# Swapping side chains on a minibinder for FliS

The target is the flagellar secretion chaperone FliS from Opitutaceae: MNHAHEFARIYQAQAVLTTNPGNLVLMLYDGATRFINQAIDADSESDETVRIQRMHTYIVKAQNILIELRANLDFNAGGDYARDLDRLYDYYIRRLMQANLQKSTEPLNEVIGLLGQLRSGWAEMLLKQSANEPVCSVA

The starting minibinder is: MTLQEQFKALMDAIEEEGDGATELALKAVKVIAEYLREKGGDPESYFRFSEESRESVEELLEDYLEDLDEDEDEDED

A model of the two together, with the target as the first chain:
């Protein structure tokens, strides 16, 4: 019964290659959030070596998503607000590093909350943009 | 006080306070969100993804999708 998974994964891969930047950012936020949650879940591992390695793995995956977001900021078009996003992502990356060094979930929960608020604002912006613009037929 | 001055002050305060500045960080995110709403929210004004960048994103999300796939293999047969 992995037929639906394989089709969904192919469809999501195609969406990554073709979707608009607004939706792509949402997908990246969701991916980072999932990896941070997996790092939190890893804290319940009883084997210390496994726990440390799994927390590290998922924290780094979340950090890599944030690094990718930073790499794709357009400072010319977005100006100071793109730089503000960059500073915010840097804060998230540093908090994740603190969690990894301490093997502590408190900074992970903080970043999830902050990322969720950022995601909500971004999604709301996209919805308002769609509602305020006239619907144009495909040229 | 401009939105940029507000954000700068909030981020400076976060750095001064250190850990546990979640409320200040939330305010900073709301400042950015307010600007985005006022300007009309064109995501291409803030991000530019090349074909190479989209391949990198696909790779990052592939690991995410692989994790989802592993969770569901428990129900095979």

Every structure here, and every verdict on whether a swap strengthens, weakens or preserves binding, is computed rather than measured.

## Valine 29 to alanine, leucine 65 to methionine

What do these swaps in the binder's second and third helices do? Predicted affinity decreases, so the starting design remains the parent. Val29 rests against target Leu88, Gln117 and Leu118, whereas alanine meets only Leu114. Met65 keeps the contact with target Gln12, making lost packing at 29 the likelier cause.

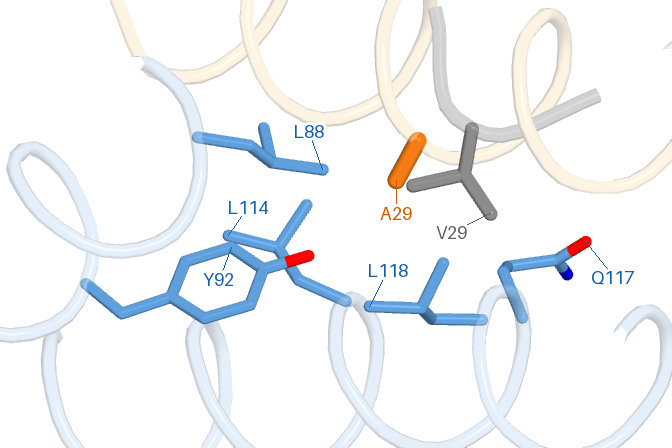
Valine 29 to alanine near target Leu88, Leu114 and Leu118, with the old side chain gray, the new orange and the target blue. Here and below, any dashes link polar atoms that lie close in one sampled model; the discussion ignores those that don't recur across predictions.

## Tyrosine 46 to methionine

How does methionine fare in the loop between those helices? Predicted affinity holds steady, and the parent stays. Both residues lie against target Tyr81 and Trp122 and share a backbone hydrogen bond with Asp74, so the ring seems dispensable.

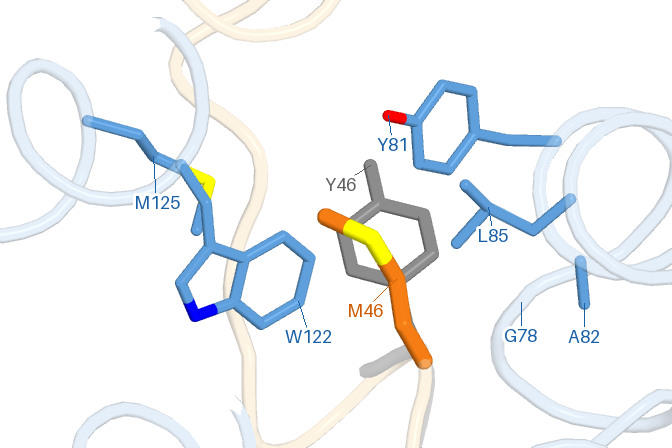
Tyrosine 46 to methionine near target Tyr81 and Trp122.

## Tyrosine 46 to tryptophan, phenylalanine 47 to arginine, leucine 65 to lysine

What if the loop and third helix change together? This variant is predicted to bind far more weakly and is discarded. It cannot be placed reliably, leaving its contacts unknown. The parent's Phe47 nestles among target Val25, Leu73, Leu85, Tyr89 and Trp122, a greasy pocket that probably resists arginine's charge, though the other swaps may contribute.

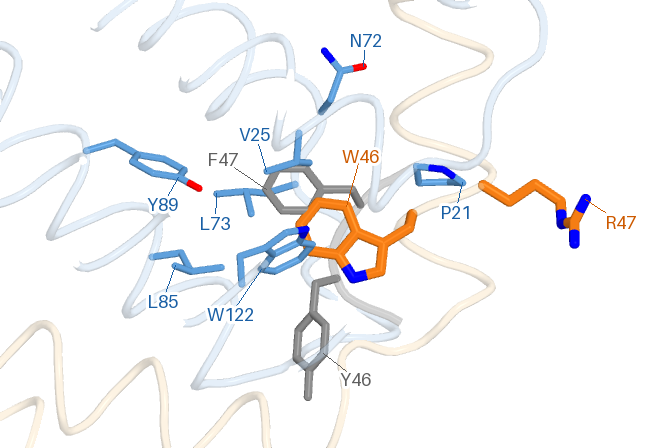
Tyrosine 46 to tryptophan and phenylalanine 47 to arginine, overlaid on the parent's pose near target Leu73 and Trp122.

## Glutamate 44 to arginine, phenylalanine 49 to leucine, aspartate 63 to glutamate

How do other swaps in the same segments compare? Predicted binding is about the same, so the parent stands. Arg44 still meets target Pro21, while Glu63 only grazes target Phe35. Leu49 gives up most of phenylalanine's packing around target Leu24, Val25 and Leu28; a new contact between binder Leu65 and target Met27 may compensate.

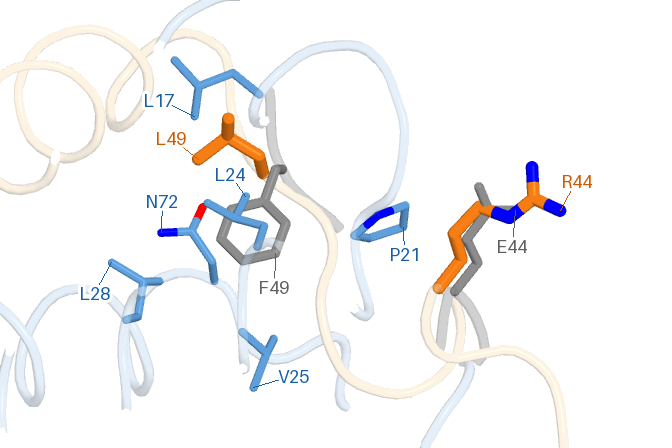
Phenylalanine 49 to leucine and glutamate 44 to arginine near target Pro21 and Leu24.

## Methionine 11 to leucine

What does a branched side chain do here in the first helix? The variant is predicted to bind more tightly and becomes the parent. Leu11 keeps methionine's contacts with target Arg87 and Leu88 and adds Asp84; being less flexible, it may settle more readily. Binder Asp19 and Ala21 also gain hydrogen bonds to target Gln98 and Tyr91, although binder Gln4 loses its own.

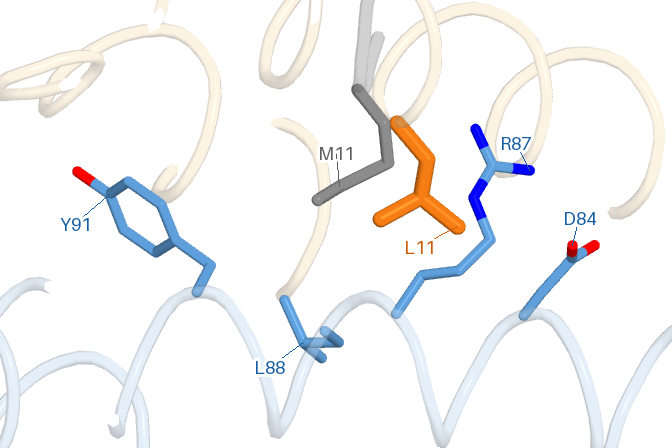
Methionine 11 to leucine near target Asp84, Arg87 and Leu88.

## Alanine 25 to valine

What comes of adding bulk to the second helix? Predicted affinity decreases sharply, and alanine stays. Both residues contact target Tyr91 and Leu114, but the newly gained hydrogen bonds disappear and binder Phe7 leaves target Leu88. Valine may wedge the surfaces apart.

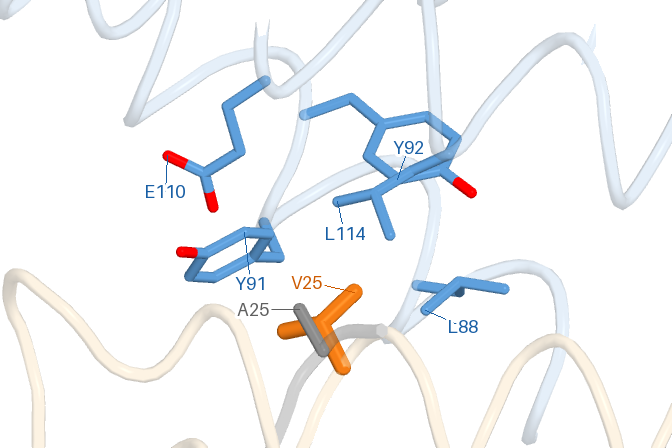
Alanine 25 to valine near target Tyr91 and Leu114.

## Leucine 26 to isoleucine, phenylalanine 49 to glutamine

How does an isomer in the second helix combine with a polar loop residue? The variant is predicted to bind much more weakly and is dropped. Of phenylalanine's largely hydrophobic target patch, Gln49 retains only Pro21, and Ile26 loosens the contact with target Leu114. Either loss could matter.

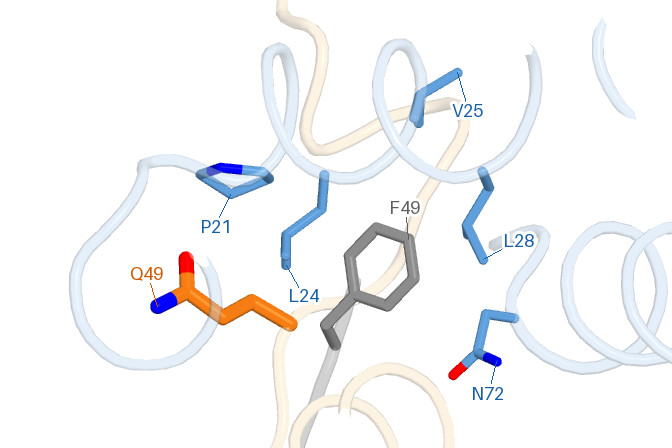
Phenylalanine 49 to glutamine near target Pro21, Leu24 and Leu28.

## Phenylalanine 7 to tyrosine, phenylalanine 49 to tryptophan, serine 53 to alanine

What if two aromatics grow while the third helix sheds a hydroxyl? Predicted affinity decreases, leaving the parent in place. Tyr7 hydrogen-bonds to target Asp84 but leaves Tyr81 and Leu88. Trp49 trades target Val25 for Leu69, and Ala53 cannot make serine's hydrogen bond to target Asn72. No swap can be blamed alone.

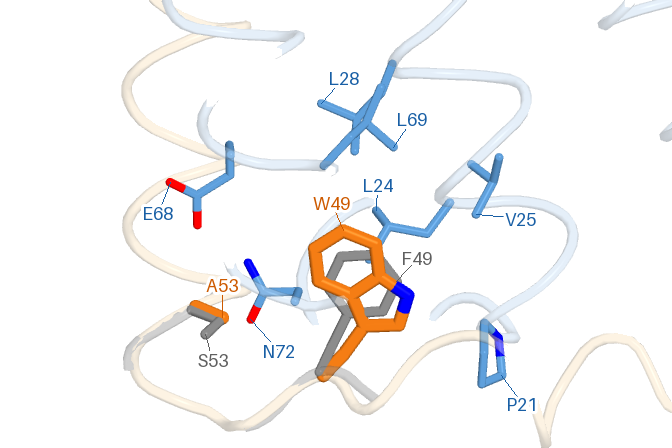
Phenylalanine 49 to tryptophan and serine 53 to alanine near target Val25 and Asn72.

## Alanine 33 to glutamate

How does the second helix respond to an added acid? Much weaker binding is predicted, so alanine remains. It only brushes target Gln117 and Gly121, as does glutamate, which also skims Ser120. These contacts do not explain so large a drop, though a long, charged side chain may fit poorly here.

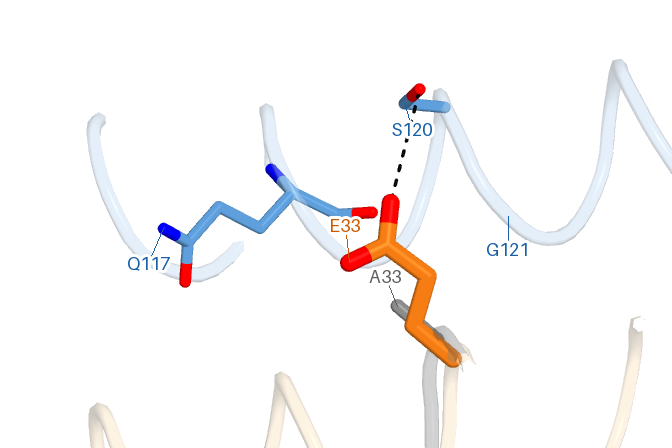
Alanine 33 to glutamate near target Gln117, Ser120 and Gly121.

## Lysine 8 to aspartate, leucine 11 to glutamine

What follows from a charge reversal and an amide in the first helix? The variant is predicted to bind more weakly and is set aside. Asp8 forms a salt bridge with target Arg87, replacing lysine's with Asp84, but binder Asp12 and Glu15 lose theirs to that arginine. Gln11 makes no lasting contact, and losing leucine's packing probably hurts.

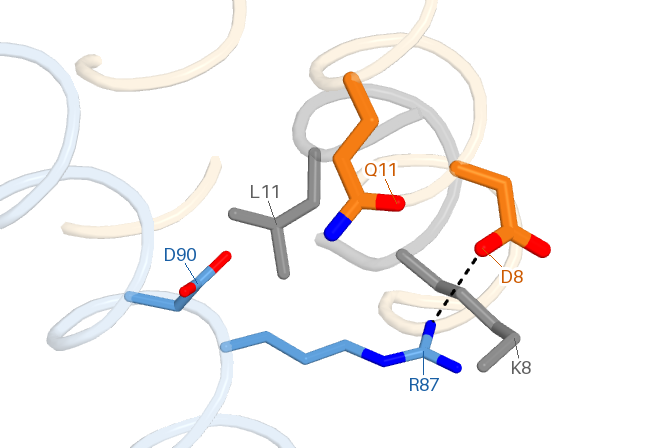
Leucine 11 to glutamine and lysine 8 to aspartate near target Arg87 and Asp90, with the parent overlaid on the new pose.

## Valine 29 to serine, leucine 36 to phenylalanine, leucine 60 to lysine

What happens when three aliphatic helix residues are replaced? Predicted affinity increases, and all three swaps carry forward. Ser29 adds a hydrogen bond to target Tyr92, while the larger Phe36 extends past target Gly121 and Trp122 to Met125. Lys60 exchanges contact with target Ile65 for a salt bridge to Glu68. This variant cannot apportion the credit.

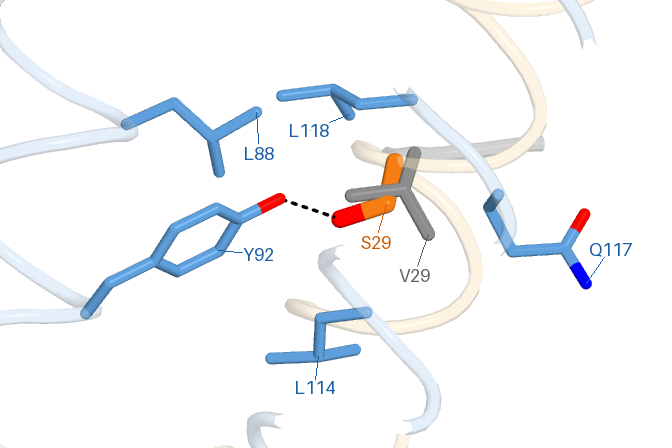
Valine 29 to serine near target Tyr92, Leu114 and Gln117.

## Arginine 37 to phenylalanine, arginine 48 to tyrosine, aspartate 71 to glutamate

What if two arginines turn aromatic and a third-helix acid lengthens? Predicted affinity decreases steeply, and the parent is retained. Glu71 preserves the salt bridge to target Arg34, but the uncharged rings cannot replace the arginines' bridges to target Glu124 and Asp74. Lost charge pairing is a plausible cause.

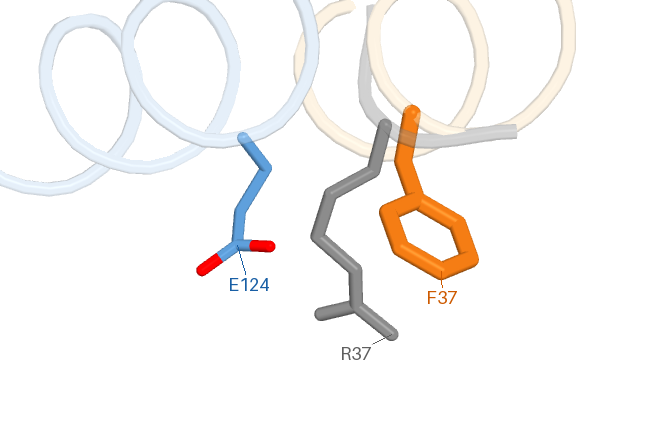
Arginine 37 to phenylalanine near target Glu124.

## Valine 57 to phenylalanine, leucine 61 to glutamine

How do a ring and an amide fare in the third helix? Weaker binding is predicted, so neither is kept. Phe57 loses valine's contact with target Val16. Leucine lies against target Met27 and Leu28, while Gln61 scarcely reaches Met27, suggesting that this surface prefers nonpolar partners.

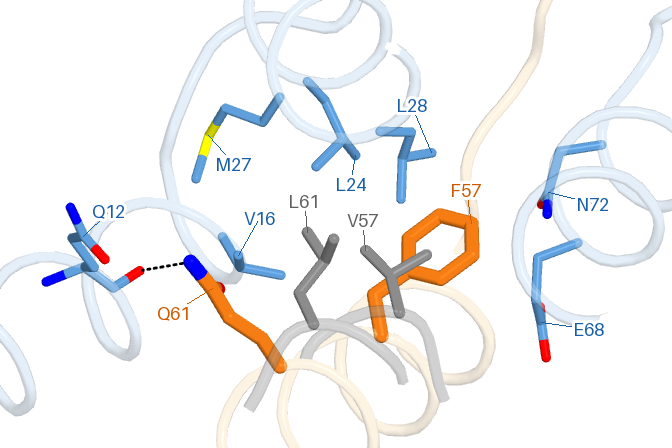
Valine 57 to phenylalanine and leucine 61 to glutamine near target Val16, Met27 and Leu28.

## Aspartate 42 to proline, aspartate 69 to leucine

What does removing acids from the loop and third helix do? This variant is predicted to bind more tightly and takes over as parent. Binder Leu69 replaces a hydrogen bond to target Gln12 with packing across His5, Ala8, Arg9 and Gln12. Pro42, like aspartate, hardly meets target Gln129, but it may stiffen the loop, so either swap could help.

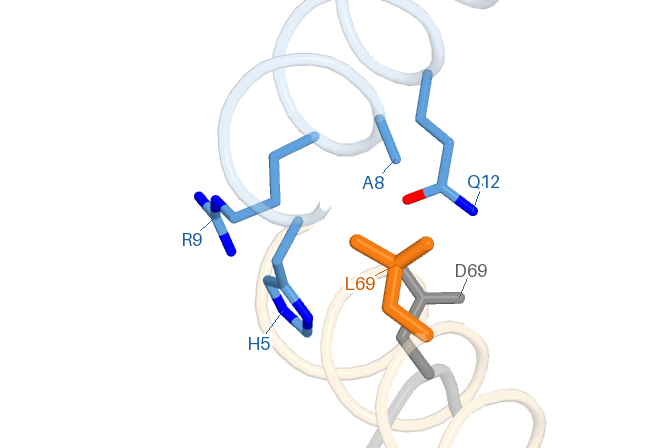
Aspartate 69 to leucine near target His5, Ala8, Arg9 and Gln12.

## Serine 29 to threonine, glutamate 55 to aspartate, leucine 69 to isoleucine

Where do these three helix swaps lead? Predicted affinity is essentially unchanged, and the parent stays. Thr29 keeps the hydrogen bond to target Tyr92 and adds packing, though binder Ala25 and Ile32 lose some. Asp55 remains marginal beside target Leu17, and Ile69 covers the same patch as leucine.

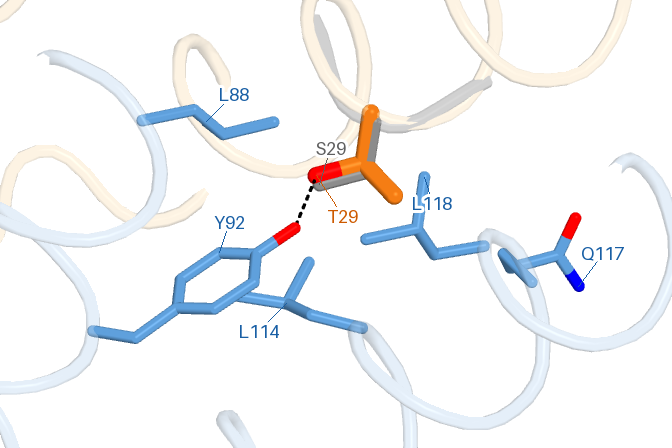
Serine 29 to threonine near target Tyr92, Gln117 and Leu118.

## Leucine 26 to proline, phenylalanine 49 to methionine

What about proline in the second helix with methionine in the loop? The variant is predicted to bind far more weakly and is rejected. Pro26 still meets target Leu114, but proline lacks a backbone amide hydrogen and may distort the helix. Met49 also loses phenylalanine's contacts with target Val25 and Leu28.

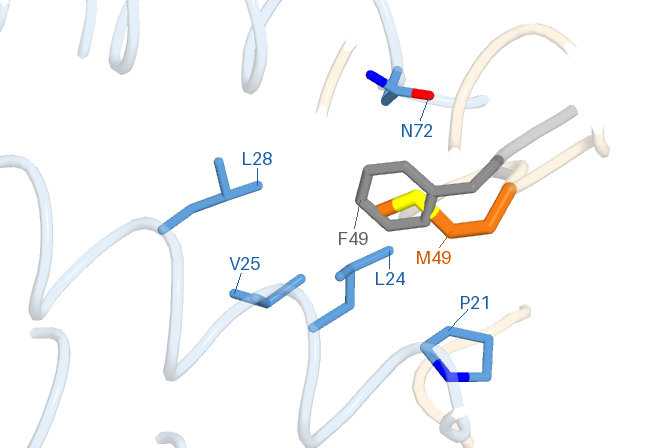
Phenylalanine 49 to methionine near target Val25 and Leu28.

## Lysine 60 to leucine

What happens when position 60 reverts? Predicted affinity stays level, and lysine remains. Leucine regains target Ile65 while forfeiting the salt bridge to Glu68. This apparently even trade suggests that the earlier gain owed more to binder Ser29, Phe36 or both.

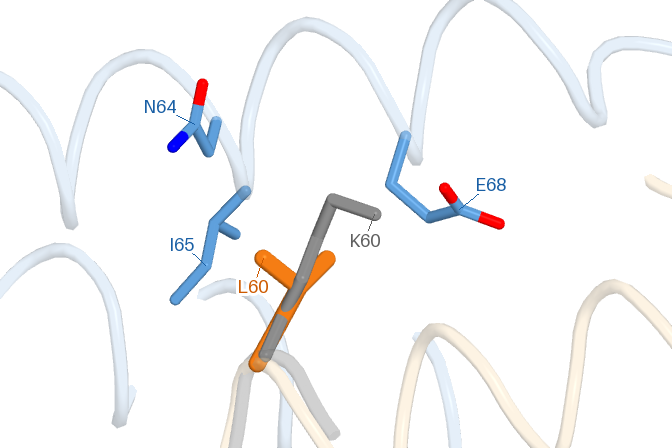
Lysine 60 to leucine near target Asn64, Ile65 and Glu68.

## What FliS wants from a binder

The best design carries Leu11, Ser29, Phe36, Pro42, Lys60 and Leu69, and is predicted to bind far more tightly than the start: MTLQEQFKALLDAIEEEGDGATELALKASKVIAEYFREKGGPPESYFRFSEESRESVEEKLEDYLEDLLEDEDEDED

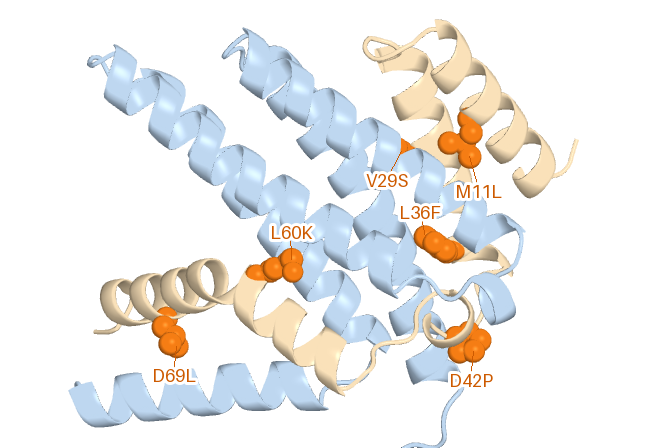
The final complex, with the target pale blue, the binder pale orange and side chains that differ from the start as orange spheres.

The predictions favor nonpolar packing throughout the binder: leucine at 11, Phe47 in its pocket, and Val57 and Leu61 near target Leu28. Phe36, leucine or isoleucine at 69, and serine or threonine at 29 to bond with target Tyr92 also look suitable, though each was tested only alongside other swaps. Charged partners seem worth keeping, notably binder Asp12 and Glu15 facing target Arg87, and the binder's arginines at 37 and 48.

There is latitude at 46 for tyrosine or methionine and at 60 for lysine or leucine. Position 49 accepts phenylalanine or leucine, while glutamine, tryptophan and methionine appear only in combinations predicted to bind more weakly.

The clearest warnings are against valine at 25 and glutamate at 33, where the predictions favor alanine. More tentatively, they argue against charge at 47, glutamine at 11 or 61, and proline at 26.